User: A lone phenylalanine stands out in a largely polar, helical site on RteC, a Bacteroides protein. How does an antibody Fv meet it?

The target, possibly one domain of the protein: MNNTIIIAQRAYDCTSVSVNNISRACKEIQEFFLHCNNITELCNSMDTPTICNVLSLLLAGNLSLVKDLSLGKRTELEDAFQILLSDILLNAKKCGIMAQRIGEMTARAKK

The starting Fv: VH: QVQLVESGAEVKKPGSSVKVSCKASGGSLNLHYISWVRQAPGRGLEWMGRFLPIPGTANYAQNFPGRVTITADKSTSTVYMELRSLTSDDTAVYYCARENKGVGFDVWGQGTMVTVSS VL: AIRMTQSPSTLSASVGDRVTITCRASQTISRWLAWYQQKPGKAPKLLIYDVDSLQSGVPSRFSGSGSGTEFTLTISSLQPDDFATYYCQQIDSSGLTTFGQGTRLEIK

Folding the sequences together gives this model.
Amino acid sequence: MNNTIIIAQRAYDCTSVSVNNISRACKEIQEFFLHCNNITELCNSMDTPTICNVLSLLLAGNLSLVKDLSLGKRTELEDAFQILLSDILLNAKKCGIMAQRIGEMTARAKK
Amino acid sequence: QVQLVESGAEVKKPGSSVKVSCKASGGSLNLHYISWVRQAPGRGLEWMGRFLPIPGTANYAQNFPGRVTITADKSTSTVYMELRSLTSDDTAVYYCARENKGVGFDVWGQGTMVTVSS
Amino acid sequence: AIRMTQSPSTLSASVGDRVTITCRASQTISRWLAWYQQKPGKAPKLLIYDVDSLQSGVPSRFSGSGSGTEFTLTISSLQPDDFATYYCQQIDSSGLTTFGQGTRLEIK
Repeated sequence: MNNTIIIAQRAYDCTSVSVNNISRACKEIQEFFLHCNNITELCNSMDTPTICNVLSLLLAGNLSLVKDLSLGKRTELEDAFQILLSDILLNAKKCGIMAQRIGEMTARAKK
Repeated sequence: QVQLVESGAEVKKPGSSVKVSCKASGGSLNLHYISWVRQAPGRGLEWMGRFLPIPGTANYAQNFPGRVTITADKSTSTVYMELRSLTSDDTAVYYCARENKGVGFDVWGQGTMVTVSS
Repeated sequence: AIRMTQSPSTLSASVGDRVTITCRASQTISRWLAWYQQKPGKAPKLLIYDVDSLQSGVPSRFSGSGSGTEFTLTISSLQPDDFATYYCQQIDSSGLTTFGQGTRLEIK
């Protein structure tokens, strides 16, 4: 997985995106999810300002990065969007597996 | 392969309103900003506003204060622009246009001529 | 609102010429800038978006460049089909859009 994304010749660390940042970003795009079948369709349905807002929310938890991100090409922003969402999905699967195992261990202890 | 088809030409009197429709074929408009742009005869392009049917966000140009409303019918993929309190200065061709995902208008309607005269 | 000023207002050129049209913003803007070609009686046609990205189906002789307040459209070798009016367009972070006043490209 790529731990760094490059937009407009600036590097952004995406090693760990917080749950709060994910929640803020999802709120911004939730209506689009209802009408898209995959990440590519979702990305293609959003204008560039919206992608910049979502990326800033994911990376910083607020819109402070939008001015700098807006200097990036559409293709750079699309690639970053797909990378970050893919990493979020992978991390959610890891958390789900761990939560399942913790539940199994807890059930055994009660017996 | 999305096409935008606008409603027919209109002749209006000063003080009245006009409502122009823009219907998509070959795709949905629901997740795309649709802008309205007008052009008076022999003049340049003037942006009027845009509307995103989902979630229902609008932005309007400041030089039409309170005169423009853009709405949509999501079930028919149709966007409407209403311009109120018409004057002869509003005589123009009115275009609808779909925003390209890269911040440009890649699909345009054929234009609707609106003539305002007494 | 951000003003976009094009120069020149009218440009006379011959087939084969290299043509440059400039669009200047009243303040620093992002990469959300596009160029359009319009022929009489027709809707505008998108040429360039994101400053320098070529729209599908547009000949490679068209190119865009610029940043900050100054942006250019270049036609490397003018063809007969290129005589038209050209507009730049920007959108800001609030969704407000501004067109330049246009540049009419004529046969010399």

Advisor: All structures and binding effects here are computational predictions, with nothing measured. Numbering runs sequentially along each chain. VH L31 and L52 rest on that phenylalanine, target F32. VH K101 forms a salt bridge with target E78, while VL S30, R31 and W32 gather around target S70. Each variant is compared with the parent, the best design so far.

User: What about I to V at VH position 54, with W to Y at VL position 32?

Advisor: The predicted effect is negative. VH I54 lies against target E31 and H35, and VL W32 covers target T48, P49, C52 and S70. Both replacements are smaller and might cover less, but the variant has no reliable pose to show it.

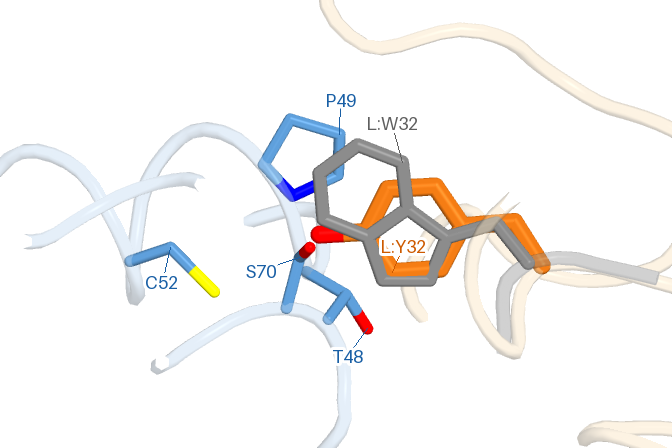
W to Y at VL position 32 near target T48, P49, C52 and S70, with the old side chain gray, the new orange and the target blue. The close-ups each come from a single predicted structure, whose polar contacts are dashed; the text counts only contacts that most of the models share.

User: And those two plus N to P at VH position 100?

Advisor: Computed binding again goes down. VH N100 has no lasting target contact, and the variant's placement is too uncertain to reveal what proline does.

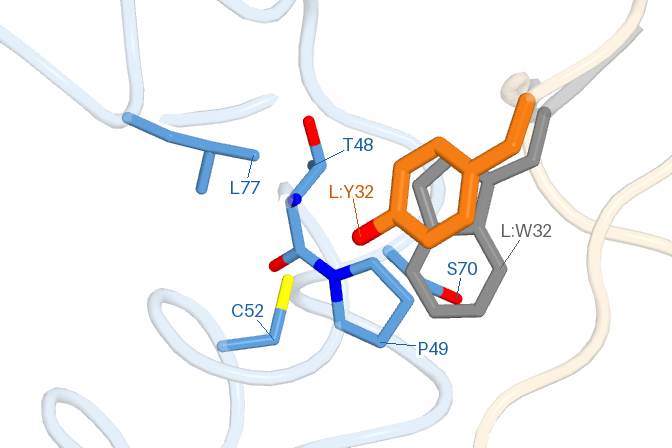
W to Y at VL position 32 near target P49, C52, S70 and L77.

User: K to R at VH position 101, with W to Y at VL position 32?

Advisor: This is predicted to bind worse. Besides pairing with target E78, VH K101 hydrogen-bonds to target N44. Arginine keeps the charge but has a broader tip, whose fit is unknown without a dependable pose.

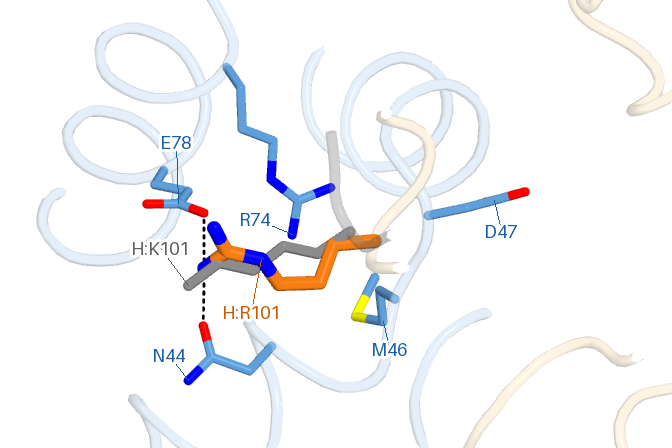
K to R at VH position 101 near target N44, R74 and E78.

User: Y to P at VH position 33, V to I at VH position 103, and S to H at VL position 30?

Advisor: The set is predicted to be damaging. The original residues touch target D47, T48 and S70, respectively. No clear binding geometry emerges, so the cause stays open.

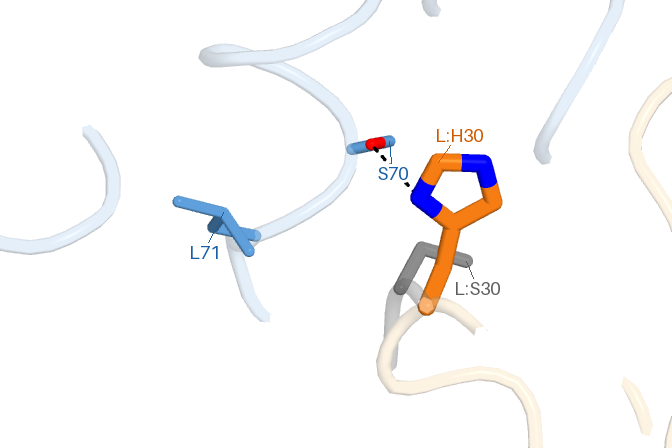
S to H at VL position 30 near target S70 and L71.

User: P to F at VH position 55, K to Y at VH position 101, and W to Y at VL position 32?

Advisor: Computed binding drops. VH P55 sits against target E31, and tyrosine cannot replace the VH K101 salt bridge. That loss is a plausible cause, though the pose is unresolved.

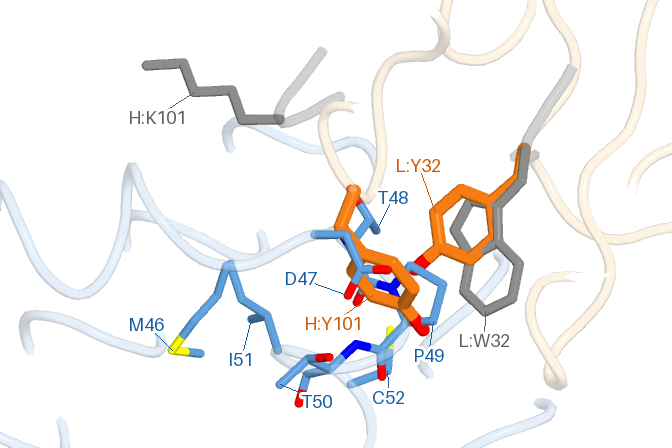
K to Y at VH position 101 and W to Y at VL position 32, overlaid on the parent's pose near target D47, T48 and P49.

User: In VL, R to K at position 31 and D to H at position 50?

Advisor: The pair has a negative predicted effect. VL R31 and D50 hydrogen-bond to the target backbone at S70 and R74, respectively. Whether those bonds survive is unclear, as the variant cannot be placed reliably.

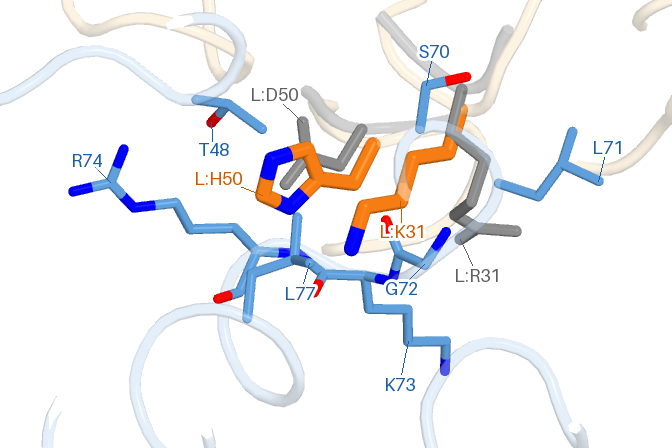
R to K at VL position 31 and D to H at VL position 50, overlaid on the parent's pose near target S70, K73 and R74.

User: In VL, S to G at position 30, V to A at position 51, and S to Y at position 93?

Advisor: Computed binding goes up, making this the parent. VL Y93 gains a hydrogen bond involving backbone with target N53, where serine had no regular contact. VL G30 only grazes the target, VL A51 stays clear, and VL D50 loses its bond to target R74. The tyrosine may help, but three edits share the result.

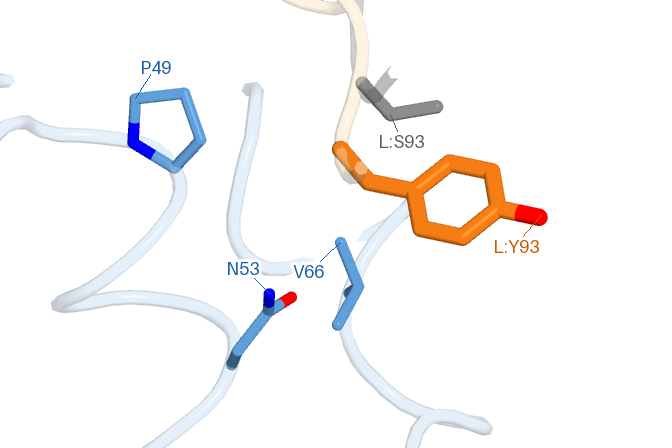
S to Y at VL position 93 near target P49, N53 and V66.

User: L to P at VH position 31, L to S at VH position 52, and D to G at VL position 50?

Advisor: This is predicted to bind far worse. The leucines touch target S45 and F32, while VL D50 just brushes target R74. Losing hydrophobic cover may matter, but no trustworthy pose confirms it.

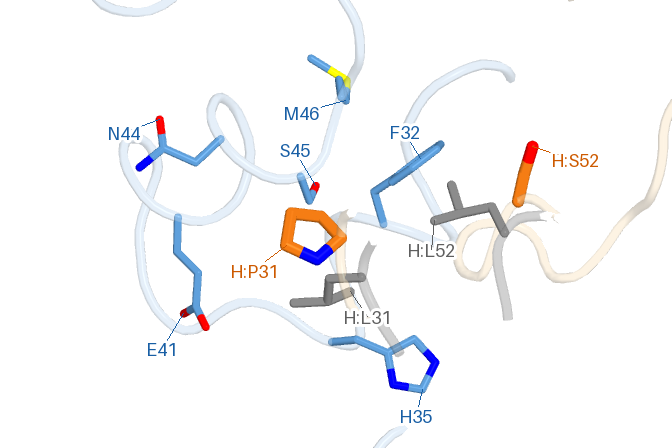
L to P at VH position 31 and L to S at VH position 52, overlaid on the parent's pose near target F32 and S45.

User: L to P at VH position 52, P to L at VH position 55, and G to D at VL position 30?

Advisor: The predicted effect is strongly negative. Both original VH residues lean on target F32. Moving a proline could reshape their loop, though the variant's geometry is uncertain.

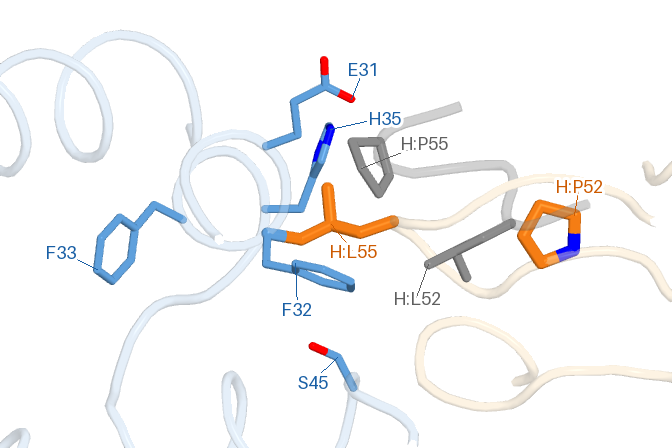
L to P at VH position 52 and P to L at VH position 55 near target E31 and F32.

User: In VL, G to Q at position 30 and R to T at position 31?

Advisor: Computed binding falls sharply, with no settled pose. VL R31 stretches along target L71, G72 and K73, a span that short, branched threonine probably cannot cover.

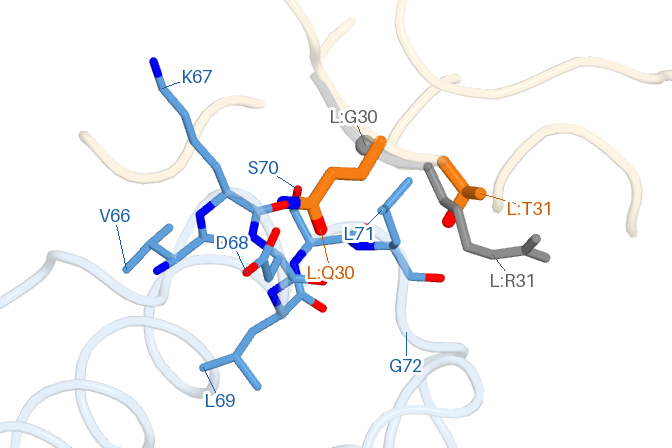
G to Q at VL position 30 and R to T at VL position 31, overlaid on the parent's pose near target S70, L71 and G72.

User: L to E at VH position 31, Y to K at VH position 33, and R to A at VL position 31?

Advisor: These are predicted to be very damaging. Two packing residues give way to likely repulsions: VH E31 nears target E41, and VH K33 nears target R74. VL A31 lacks arginine's backbone bond to target S70. The Fv shifts, gaining a salt bridge to target K73 but losing one to target D47.

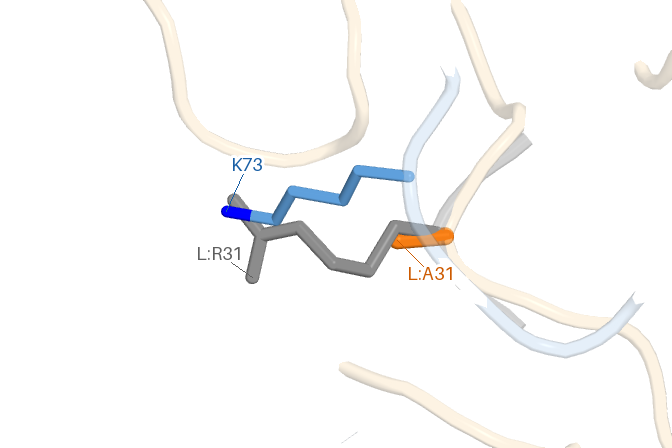
R to A at VL position 31 near target K73, with the parent overlaid on the new pose.

User: P to K at VH position 55, with Y to S at VL position 93?

Advisor: This is predicted to bind better and becomes the parent. Where proline only packed, VH K55 makes a salt bridge with target E31 and a hydrogen bond to the backbone of target E28, suiting this acidic patch. VL S93 loses the bond to target N53.

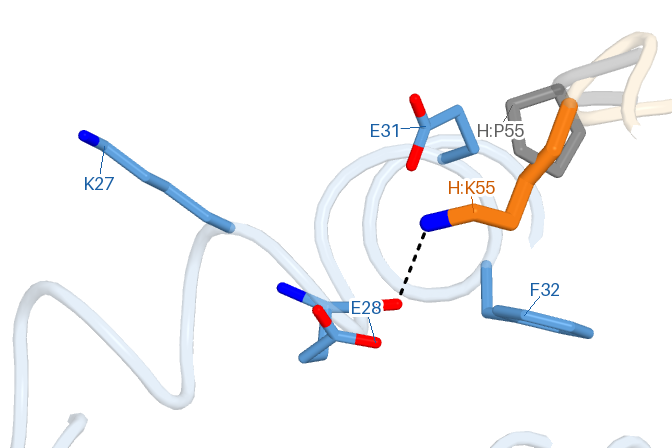
P to K at VH position 55 near target E28 and E31, with the parent overlaid on the new pose.

User: S to Y at VL position 93, by itself?

Advisor: The predicted effect is positive, and the edit stays. Serine hardly reaches the target, whereas tyrosine lies against target V66, K67 and S70 and hydrogen-bonds to S70. This new parent differs from the earlier VL Y93 parent only by VH K55, so the lysine earns its own credit too.

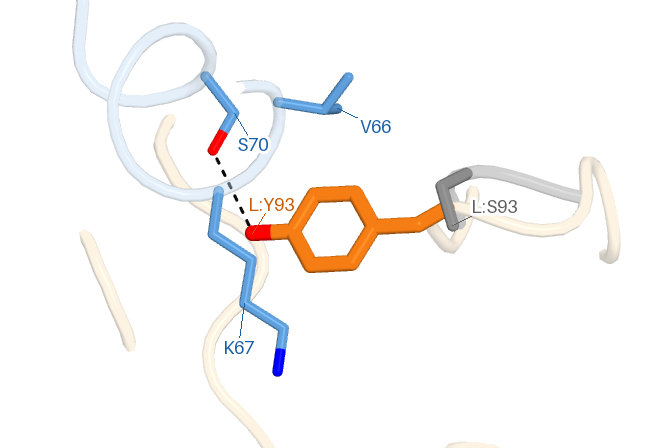
S to Y at VL position 93 near target V66, K67 and S70.

User: In VL, G to I at position 30 and R to Q at position 31?

Advisor: Computed binding goes down steeply. VL I30 adds contact with target S70, but VL Q31, despite bonding to the backbone of target L71 and G72, loses the S70 backbone bond and the packing on L71 and K73. Either edit could be disturbing the loop's fit.

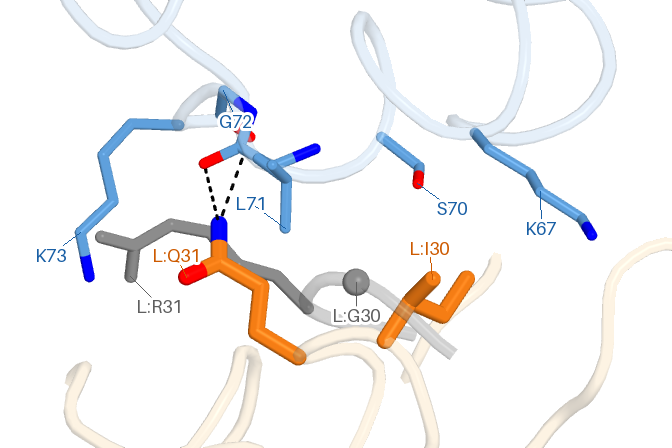
G to I at VL position 30 and R to Q at VL position 31 near target S70, L71 and G72.

User: In VH, L to F at position 31 and I to F at position 54?

Advisor: The variant is predicted to bind worse. VH F31 loses target F32, VH F54 loses target H35, and the VH K55 salt bridge disappears. The rings seem to fit less well than the aliphatic side chains.

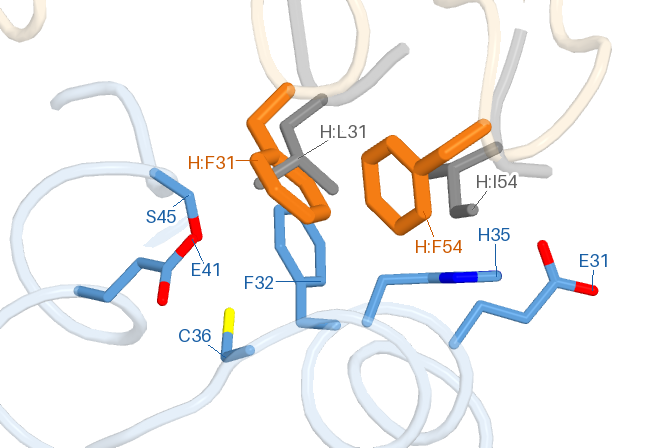
L to F at VH position 31 and I to F at VH position 54 near target E31, F32 and H35.

User: Y to H at VH position 33, K to P at VH position 55, and I to L at VL position 29?

Advisor: The predicted effect is heavily negative. VH H33 gains contact with target D47, and VL L29 still only skims target S70. VH P55 gives up lysine's salt bridge and hydrogen bond, probably part of the cost, and VL Y93 stops packing against target S70.

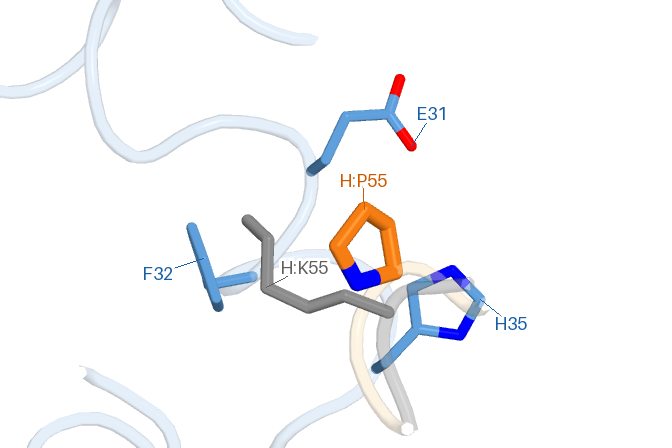
K to P at VH position 55 near target E31 and F32, with the parent overlaid on the new pose.

User: E to S at VH position 99, W to Y at VL position 32, and T to I at VL position 97?

Advisor: The combination is predicted to be advantageous and is kept. VH S99 removes a negative charge beside target D47, plausibly easing repulsion. VL Y32 trades target V66 for T48 while keeping P49, C52 and S70, and VL I97 makes no persistent contact. Since VL Y32 also appears in losing variants, its own contribution is unknown.

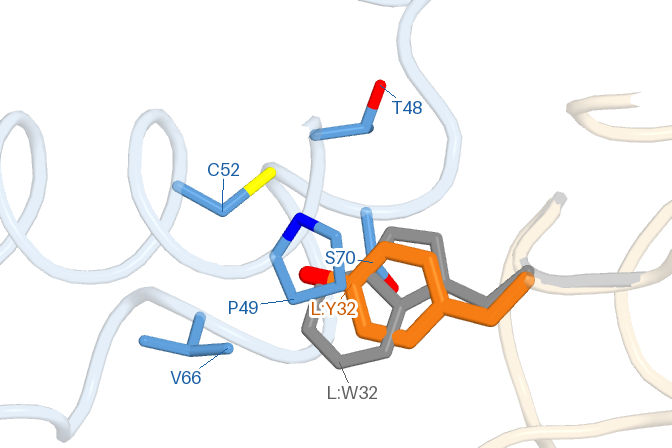
W to Y at VL position 32 near target T48, P49, C52 and S70.

User: Which design is best overall, and what does this target want?

Advisor: That last variant, which has a confident modelled interface and is predicted to bind far better than the start. It carries VH K55 and S99, and VL G30, Y32, A51, Y93 and I97.

Its sequence: VH: QVQLVESGAEVKKPGSSVKVSCKASGGSLNLHYISWVRQAPGRGLEWMGRFLPIKGTANYAQNFPGRVTITADKSTSTVYMELRSLTSDDTAVYYCARSNKGVGFDVWGQGTMVTVSS VL: AIRMTQSPSTLSASVGDRVTITCRASQTIGRYLAWYQQKPGKAPKLLIYDADSLQSGVPSRFSGSGSGTEFTLTISSLQPDDFATYYCQQIDYSGLITFGQGTRLEIK

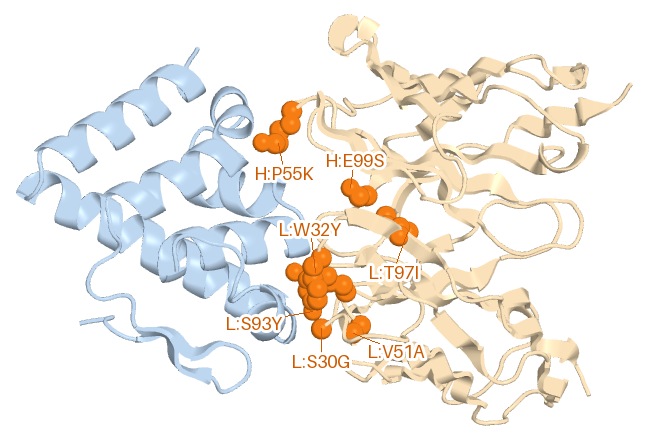
The whole final complex, with the target pale blue, the binder pale orange and side chains that differ from the start as orange spheres.

The predictions most clearly favor lysine at VH 55 for target E31 and tyrosine at VL 93 for target V66, K67 and S70. With less certainty, since the edits come in groups, they favor aliphatic side chains at VH 31 and 54 around target F32 and H35, and lysine at VH 101 for target E78. They also lean toward arginine at VL 31 along target S70 to K73, an aromatic ring at VL 32 over target P49 and C52, and a neutral residue at VH 99 near target D47.

Changes to avoid, on the same grouped evidence, are added bulk at VL 30, new prolines in the VH loops, rings crowding target F32, and like charges facing target E41 or R74.